User: The target is an Htaa domain-containing protein from Alphaproteobacteria, possibly just one domain of it, and the binder is a 63-residue minibinder.

Target sequence: MVSDSQLQVTHLSWGVKQSFRGYVEGAGGTITIDGGVERTAEGGFIFPVDEAALTLNAEGQLEGRATFRGEVGFEAHGGMLNVFLAEPILEIISGEAKITVADTPSRKYRTEVARMDLTAMVRDEAGALTLPTTLSMDGIQWLGDHYPLRAPLDPATLALG

Starting binder: GKFKYMKFPDAYQFMALNEKGEAVQKLYIEPVGENRHRVMFLAKKFDEKLFNELVDFAKKVIQ

A model of the two together, with the target as the first chain:
Amino acid sequence: MVSDSQLQVTHLSWGVKQSFRGYVEGAGGTITIDGGVERTAEGGFIFPVDEAALTLNAEGQLEGRATFRGEVGFEAHGGMLNVFLAEPILEIISGEAKITVADTPSRKYRTEVARMDLTAMVRDEAGALTLPTTLSMDGIQWLGDHYPLRAPLDPATLALG
Amino acid sequence: GKFKYMKFPDAYQFMALNEKGEAVQKLYIEPVGENRHRVMFLAKKFDEKLFNELVDFAKKVIQ
């Protein structure tokens, strides 16, 4: 049985924030990747899918969740800046679309780091879905209190197979 | 006079500013359900009187 509404997610492309990546590298810091993460030509990150249960409902709205594998580490200033992006989860609950990440090292707790704008979702010729993202409340401390609430982040793209 | 805020469709950021215009105490308020809000507060140096004034300012704005 094939569900025409179920999306065949292959990976998540999300770079957090291009200017933040530039700041880390410009400060002589490092950006590390692991767990199957790849870099885009623009310097963003591609996370392979773990489990996906995302659908478009009858009104064309995205629902459900998808989990992704891999991790990205940002380090600068001798370890005083240390941001960890692991095992992102994209989740739509009651119309609120968010990205959460696992904590390090325990991976027991999750932080909501971004909100996605479902009303501005676009689909490209390959069928990938791109959503603008903004910094969530808990994401402020996650990125070191350098950006205000709802600061624009990199758009998130769900690639479909 | 020395308070500012930013309003978003789903949250507020409130700031108490010093004479140089720098945010010295910040209050973030975000709805998380019916009649519930998450509140986060950040300060370089906590000032209780200023905090109470910032909260009062936020209440007036949100009503």

Where is the site?

Advisor: It spans the target's helical Met137, Asp138, Ile140 and Gln141 and loop residues Asp145, Pro148, Leu149 and Arg150, with Arg115 nearby. All structures and effects on binding here are computed, not measured. Each design is compared with the parent sequence, the best so far.

User: What would you expect from F8Y, D10E, A11Y and M40N?

Advisor: Weaker binding is predicted, with no reliable pose. The parent's Phe8 rests against target Leu149 and Arg150, and its Asp10 pairs with both arginines. Replacing binder Met40 with polar asparagine may weaken packing on Met137 and Ile140, though any of the four changes could contribute.

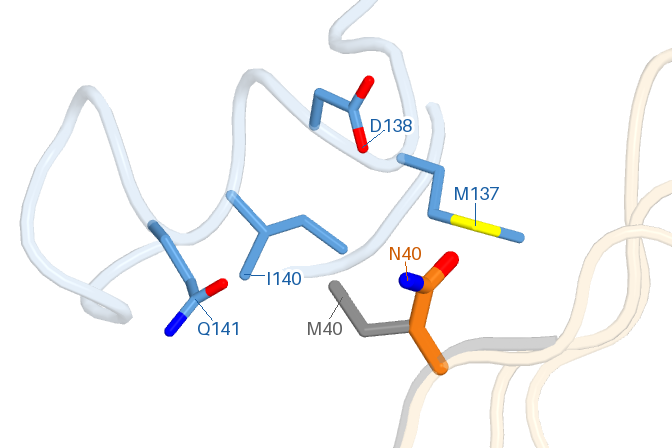
M40N overlaid on the parent pose near Met137 and Ile140, with the old side chain gray, the new orange and target residues blue. Only one of the repeated predictions is pictured each time, with dashes for its possible hydrogen bonds; the text follows the consensus of the predictions, so the two can differ.

User: Evaluate Q13W with M40A.

Advisor: It probably underperforms the parent, and its placement is uncertain. Tryptophan cannot copy binder Gln13's hydrogen bond to the target's Leu149 backbone in the same geometry, and alanine likely leaves a gap where Met40 packs.

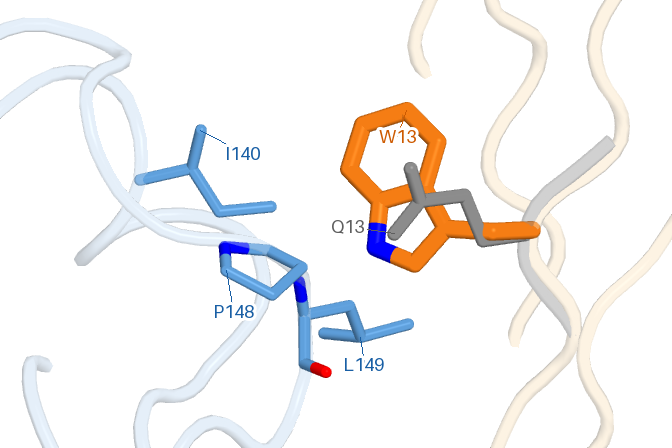
Q13W overlaid on the parent pose near Pro148 and Leu149.

User: Are Y28F and R38K predicted to make a weaker binder?

Advisor: Not weaker, just equivalent in the prediction. Binder Phe28 still packs against Met137, Ile140 and Leu149, suggesting the hydroxyl is dispensable. Lys38 keeps arginine's contact with target Met137 and salt bridge to Asp138. The parent stays.

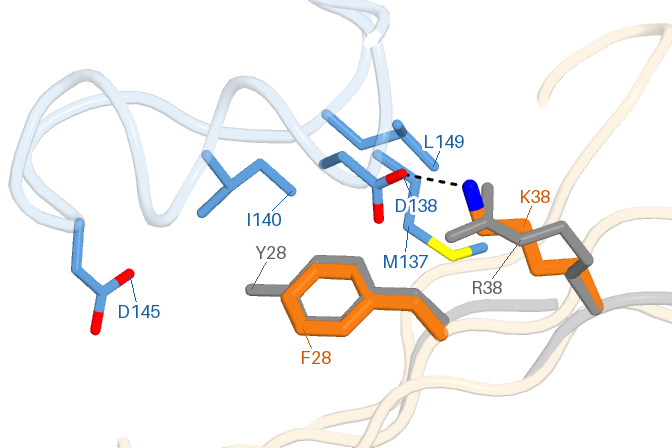
Y28F and R38K near Met137, Asp138, Ile140 and Leu149.

User: What should I expect from E30V and L42E?

Advisor: Weaker binding is expected, without a dependable pose. Valine cannot form binder Glu30's salt bridges to target Arg115 and Arg150, while glutamate puts a charge where Leu42 lies against the target's Gln141. Either could matter.

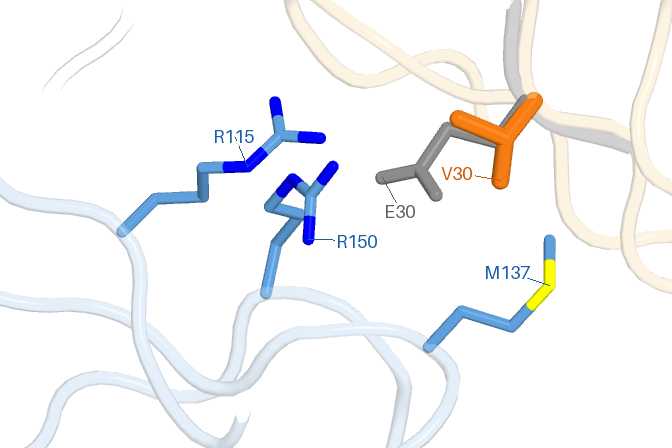
E30V overlaid on the parent pose near Arg115, Met137 and Arg150.

User: How do D10S and E30D compare with the parent?

Advisor: They probably underperform it, and no clear pose emerges. Both binder acids originally pair with Arg115 and Arg150. Serine removes one charge, and the shorter aspartate may hold the other out of reach.

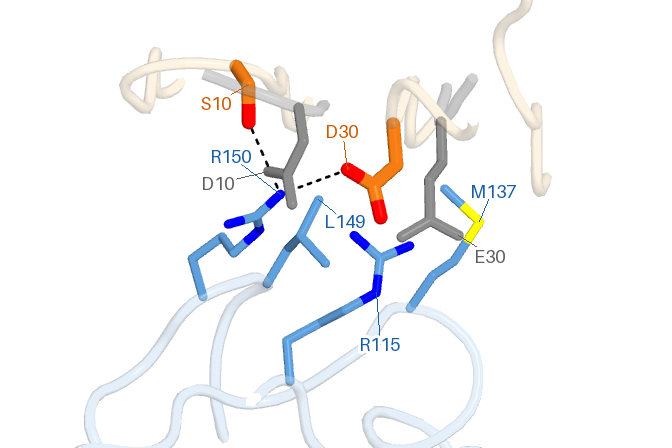
E30D and D10S near Arg115 and Arg150.

User: Would F8Y with Y28E weaken predicted binding?

Advisor: Yes, by prediction, and the pose is unresolved. Position 8 gains a hydroxyl, while binder position 28 trades its ring for a charge, a plausible mismatch with the target's nonpolar Met137, Ile140 and Leu149.

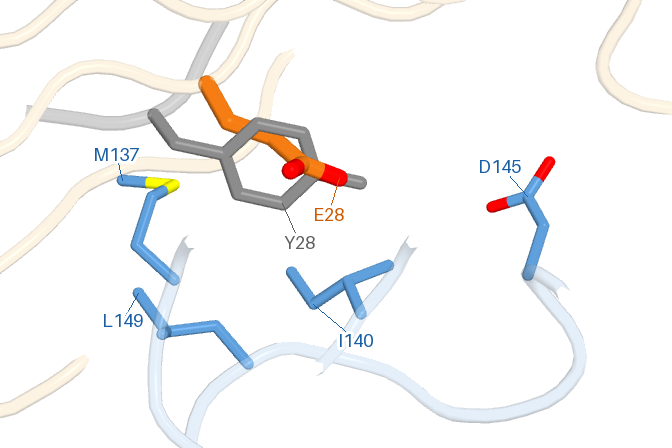
Y28E near Met137, Ile140 and Leu149.

User: What if F8Y accompanies R38Y?

Advisor: The prediction is weaker binding, with no trustworthy pose. Tyrosine cannot replace binder Arg38's salt bridge to target Asp138. F8Y never appears alone, so its own cost is unknown.

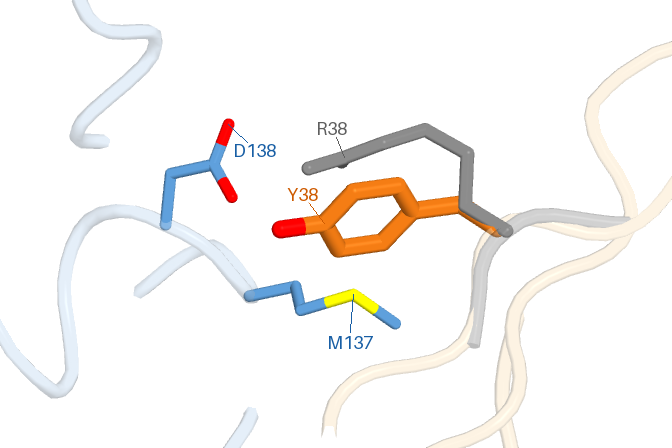
R38Y overlaid on the parent pose near Met137 and Asp138.

User: Evaluate D10Q, Q13R, Y28D and E30I.

Advisor: This design probably underperforms, and cannot be placed confidently. The binder loses both acids facing the target's arginines, its glutamine bonding to Leu149 and its ring on the nonpolar patch. Their effects cannot be separated.

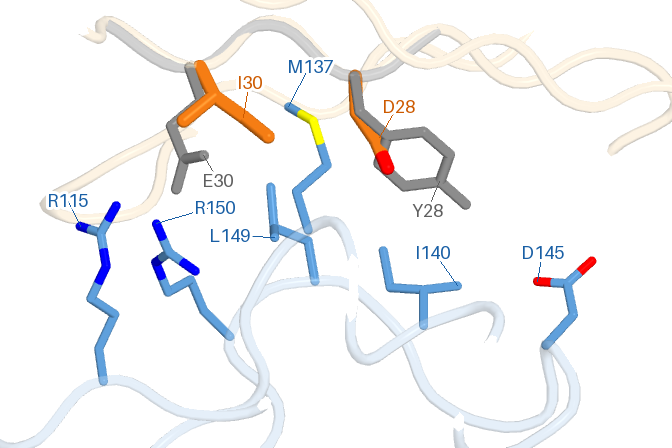
E30I and Y28D overlaid on the parent pose near Arg115, Met137, Ile140, Leu149 and Arg150.

User: Is the binder expected to be weaker with D10Y and A11D?

Advisor: Yes, it is predicted weaker, with an uncertain pose. Binder Asp10's salt bridges give way to a bulky ring. An acid at position 11, where alanine only grazes target Leu149 and Arg150, apparently does not compensate.

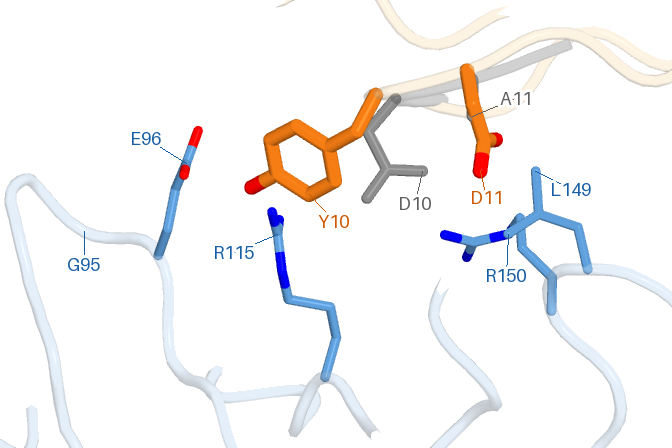
D10Y and A11D near Glu96, Arg115, Leu149 and Arg150.

User: What would D10E, Q13F, K26Y and M40E do?

Advisor: They are expected to weaken binding, leaving no convincing pose. Besides lengthening Asp10, they remove the binder groups that hydrogen-bond to target Leu149 and pair with Asp145, and put a charge where Met40 meets Met137 and Ile140.

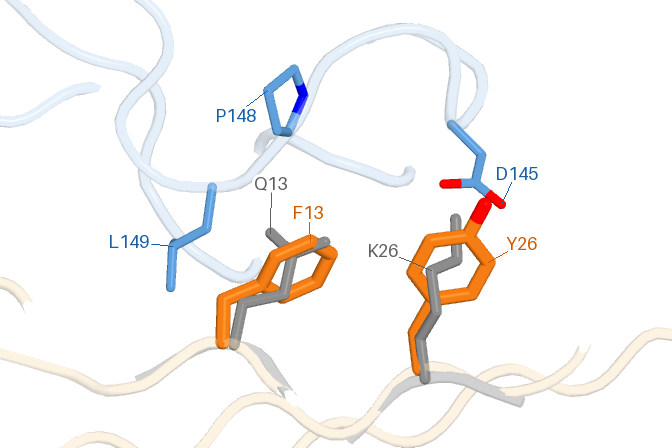
Q13F and K26Y overlaid on the parent pose near Asp145, Pro148 and Leu149.

User: Assess F8L, Y28F, V39I and K60E.

Advisor: This probably outperforms the parent, and replaces it. Binder Leu8 keeps the packing on Leu149 and Arg150, while Phe28 holds Ile140 and Leu149 but loses Met137. Positions 39 and 60 make no lasting target contact before or after, so the contacts leave the gain unexplained.

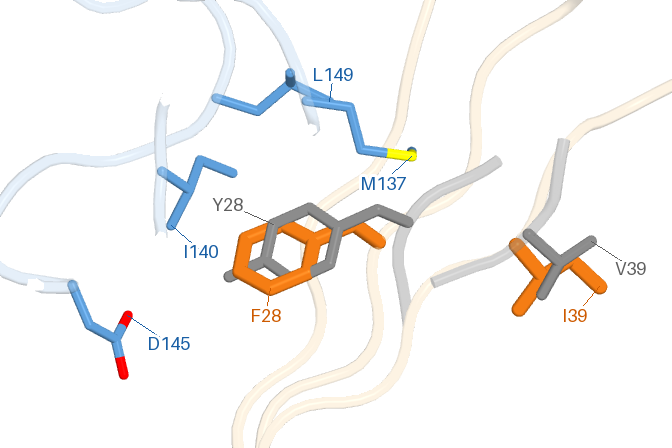
Y28F and V39I near Met137, Ile140 and Leu149.

User: Do L8F, P9S, E22K and L42I weaken modelled binding?

Advisor: No, predicted binding is about equal, so the parent stays. Binder Phe8 touches Arg150 but not Leu149, and Ile42 takes over leucine's packing on Gln141. Positions 9 and 22 stay clear of the target. Binder Glu30 loses its Arg115 bridge at no evident net cost.

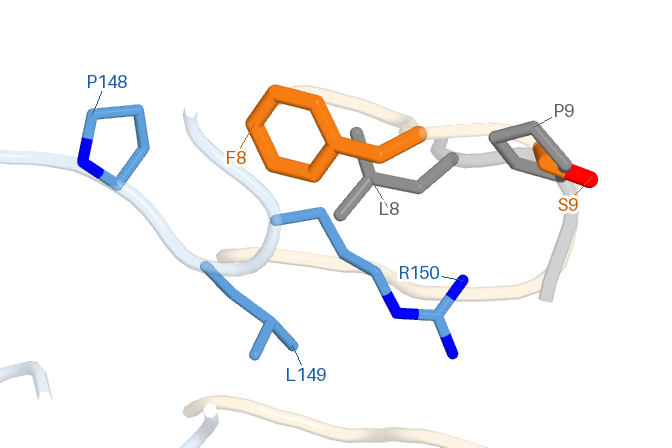
L8F and P9S near Pro148, Leu149 and Arg150.

User: What do you expect from E30D and L42T?

Advisor: Much weaker binding is predicted, with no reliable pose. Aspartate keeps binder Glu30's charge but may not reach the target's arginines, and threonine offers Gln141 less nonpolar surface than leucine does.

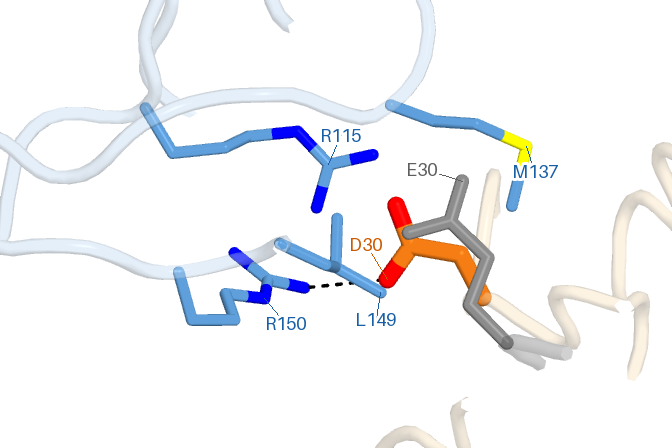
E30D near Arg115, Met137 and Arg150.

User: Evaluate D10N with E30M.

Advisor: It probably falls far below the parent, with its placement in doubt. Binder Asp10 and Glu30 both pair with target Arg150, and these replacements are similar in size but neutral, suggesting that charge matters here.

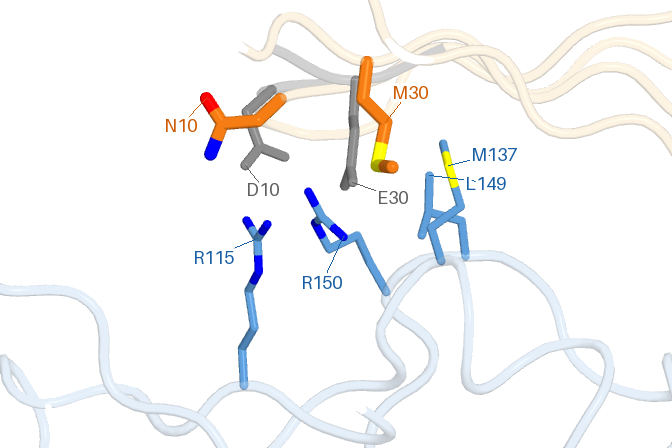
E30M and D10N overlaid on the parent pose near Arg115 and Arg150.

User: Might P9K and R36T make a weaker binder in the prediction?

Advisor: Not weaker; predicted stronger, in fact, and this becomes the parent. Binder Lys9 reaches target Thr134, where proline has no steady contact, while position 36 remains off the interface. Binder Leu8 shifts from Leu149 to Pro148, Ala11 settles against Arg150, and Glu30 loses Arg115. Removing proline may let the loop adjust, though neither change is isolated.

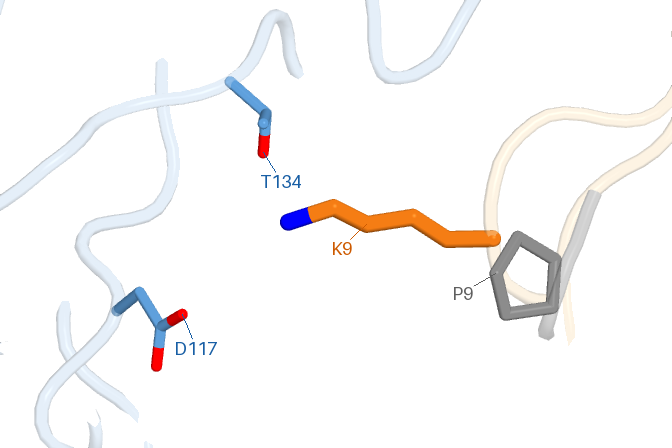
P9K near Asp117 and Thr134.

User: What would follow from F28M and R38M?

Advisor: Much weaker binding is expected, with no settled pose. Flexible methionine may fit target Ile140 and Leu149 less well than binder Phe28's ring, and at position 38 it cannot form the salt bridge to Asp138.

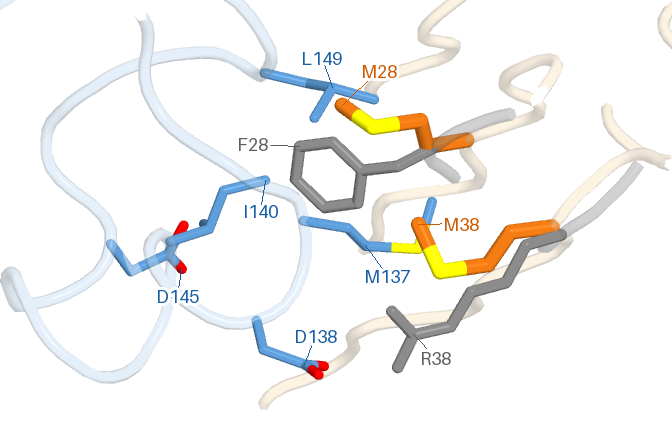
F28M and R38M overlaid on the parent pose near Asp138, Ile140 and Leu149.

User: How do Y12I and I29W compare?

Advisor: They probably underperform by a wide margin, and the pose is unclear. Binder Tyr12 only brushes Leu149, and Ile29 only brushes Met137 and Leu149, so lost contacts explain little. These size changes may disturb the binder's own strands.

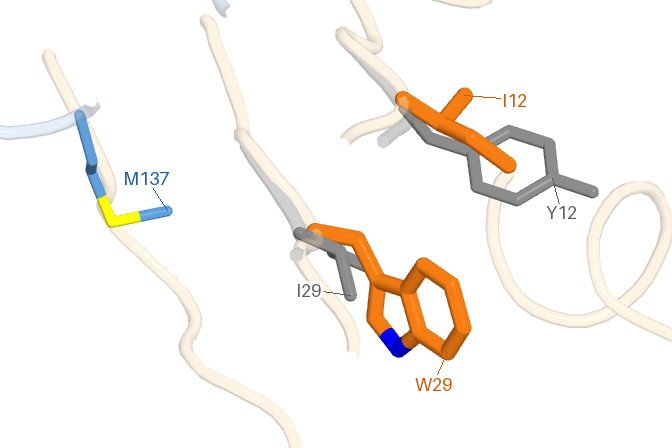
I29W and Y12I overlaid on the parent pose near Met137.

User: Would M15D and P31R weaken computed binding?

Advisor: No, binding is predicted to be far stronger, and both carry forward. Neither position steadily touches the target before or after, so the effect seems indirect, perhaps through the shape of the binder's sheet. Binder Lys9 gains a backbone hydrogen bond to Arg150, and Leu8 returns from Pro148 to Leu149. Meanwhile, binder Asp10 loses its Arg150 bridge and Ala11 its contact with Leu149.

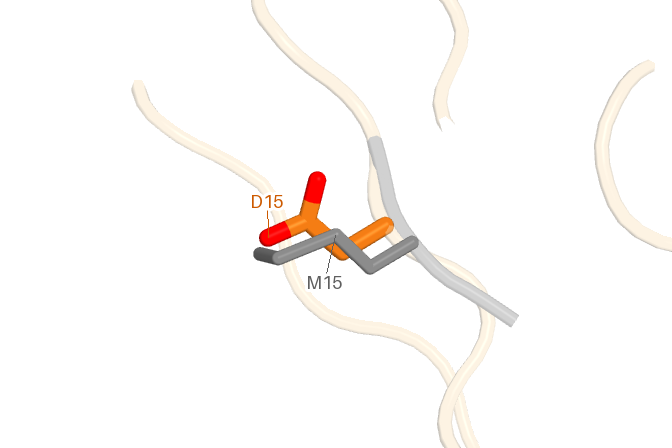
M15D, with no target residue close enough to be drawn.

User: Which design is best overall?

Advisor: That last one, predicted to bind far better than the start, with a confidently modelled interface. It carries F8L, P9K, M15D, Y28F, P31R, R36T, V39I and K60E.

Final binder: GKFKYMKLKDAYQFDALNEKGEAVQKLFIERVGENTHRIMFLAKKFDEKLFNELVDFAKEVIQ

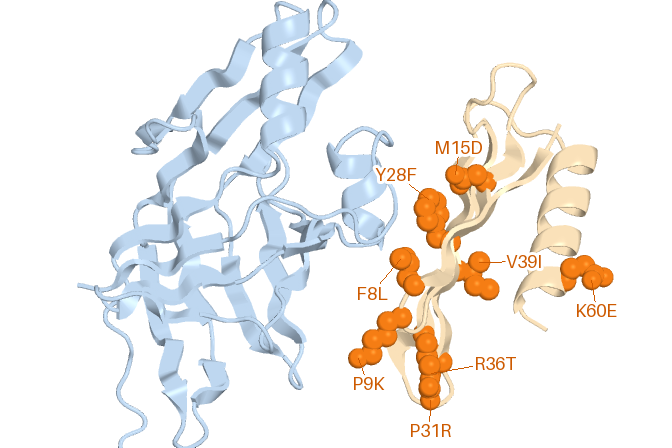
The final complex, with the target pale blue, the binder pale orange and side chains that differ from the start as orange spheres.

User: What does this target want from a binder?

Advisor: The predictions favor nonpolar packing bordered by matched charges. Binder Phe28 and Met40 cover the target's Met137, Ile140 and Leu149 between them, Leu8 lies on Leu149 and Arg150, and Met6 on Pro148. Position 42 suits leucine or isoleucine against Gln141, and position 28 also accepts tyrosine.

Around that patch, they favor binder Glu30 facing Arg150, arginine or lysine at 38 facing Asp138, and Lys26 facing Asp145. Binder Gln13 hydrogen-bonds to Leu149's backbone, and Lys9's backbone bonds to Arg150. Salt bridges to Arg115 appear dispensable.

They disfavor polar or charged residues at 28, 40 and 42, shortening or neutralizing Glu30, losing the positive charge at 38, and bulky replacements for Gln13. Designs replacing Asp10 also fare worse, although its salt bridges are absent from the final model. Since every design combines changes, these are inferences about individual positions.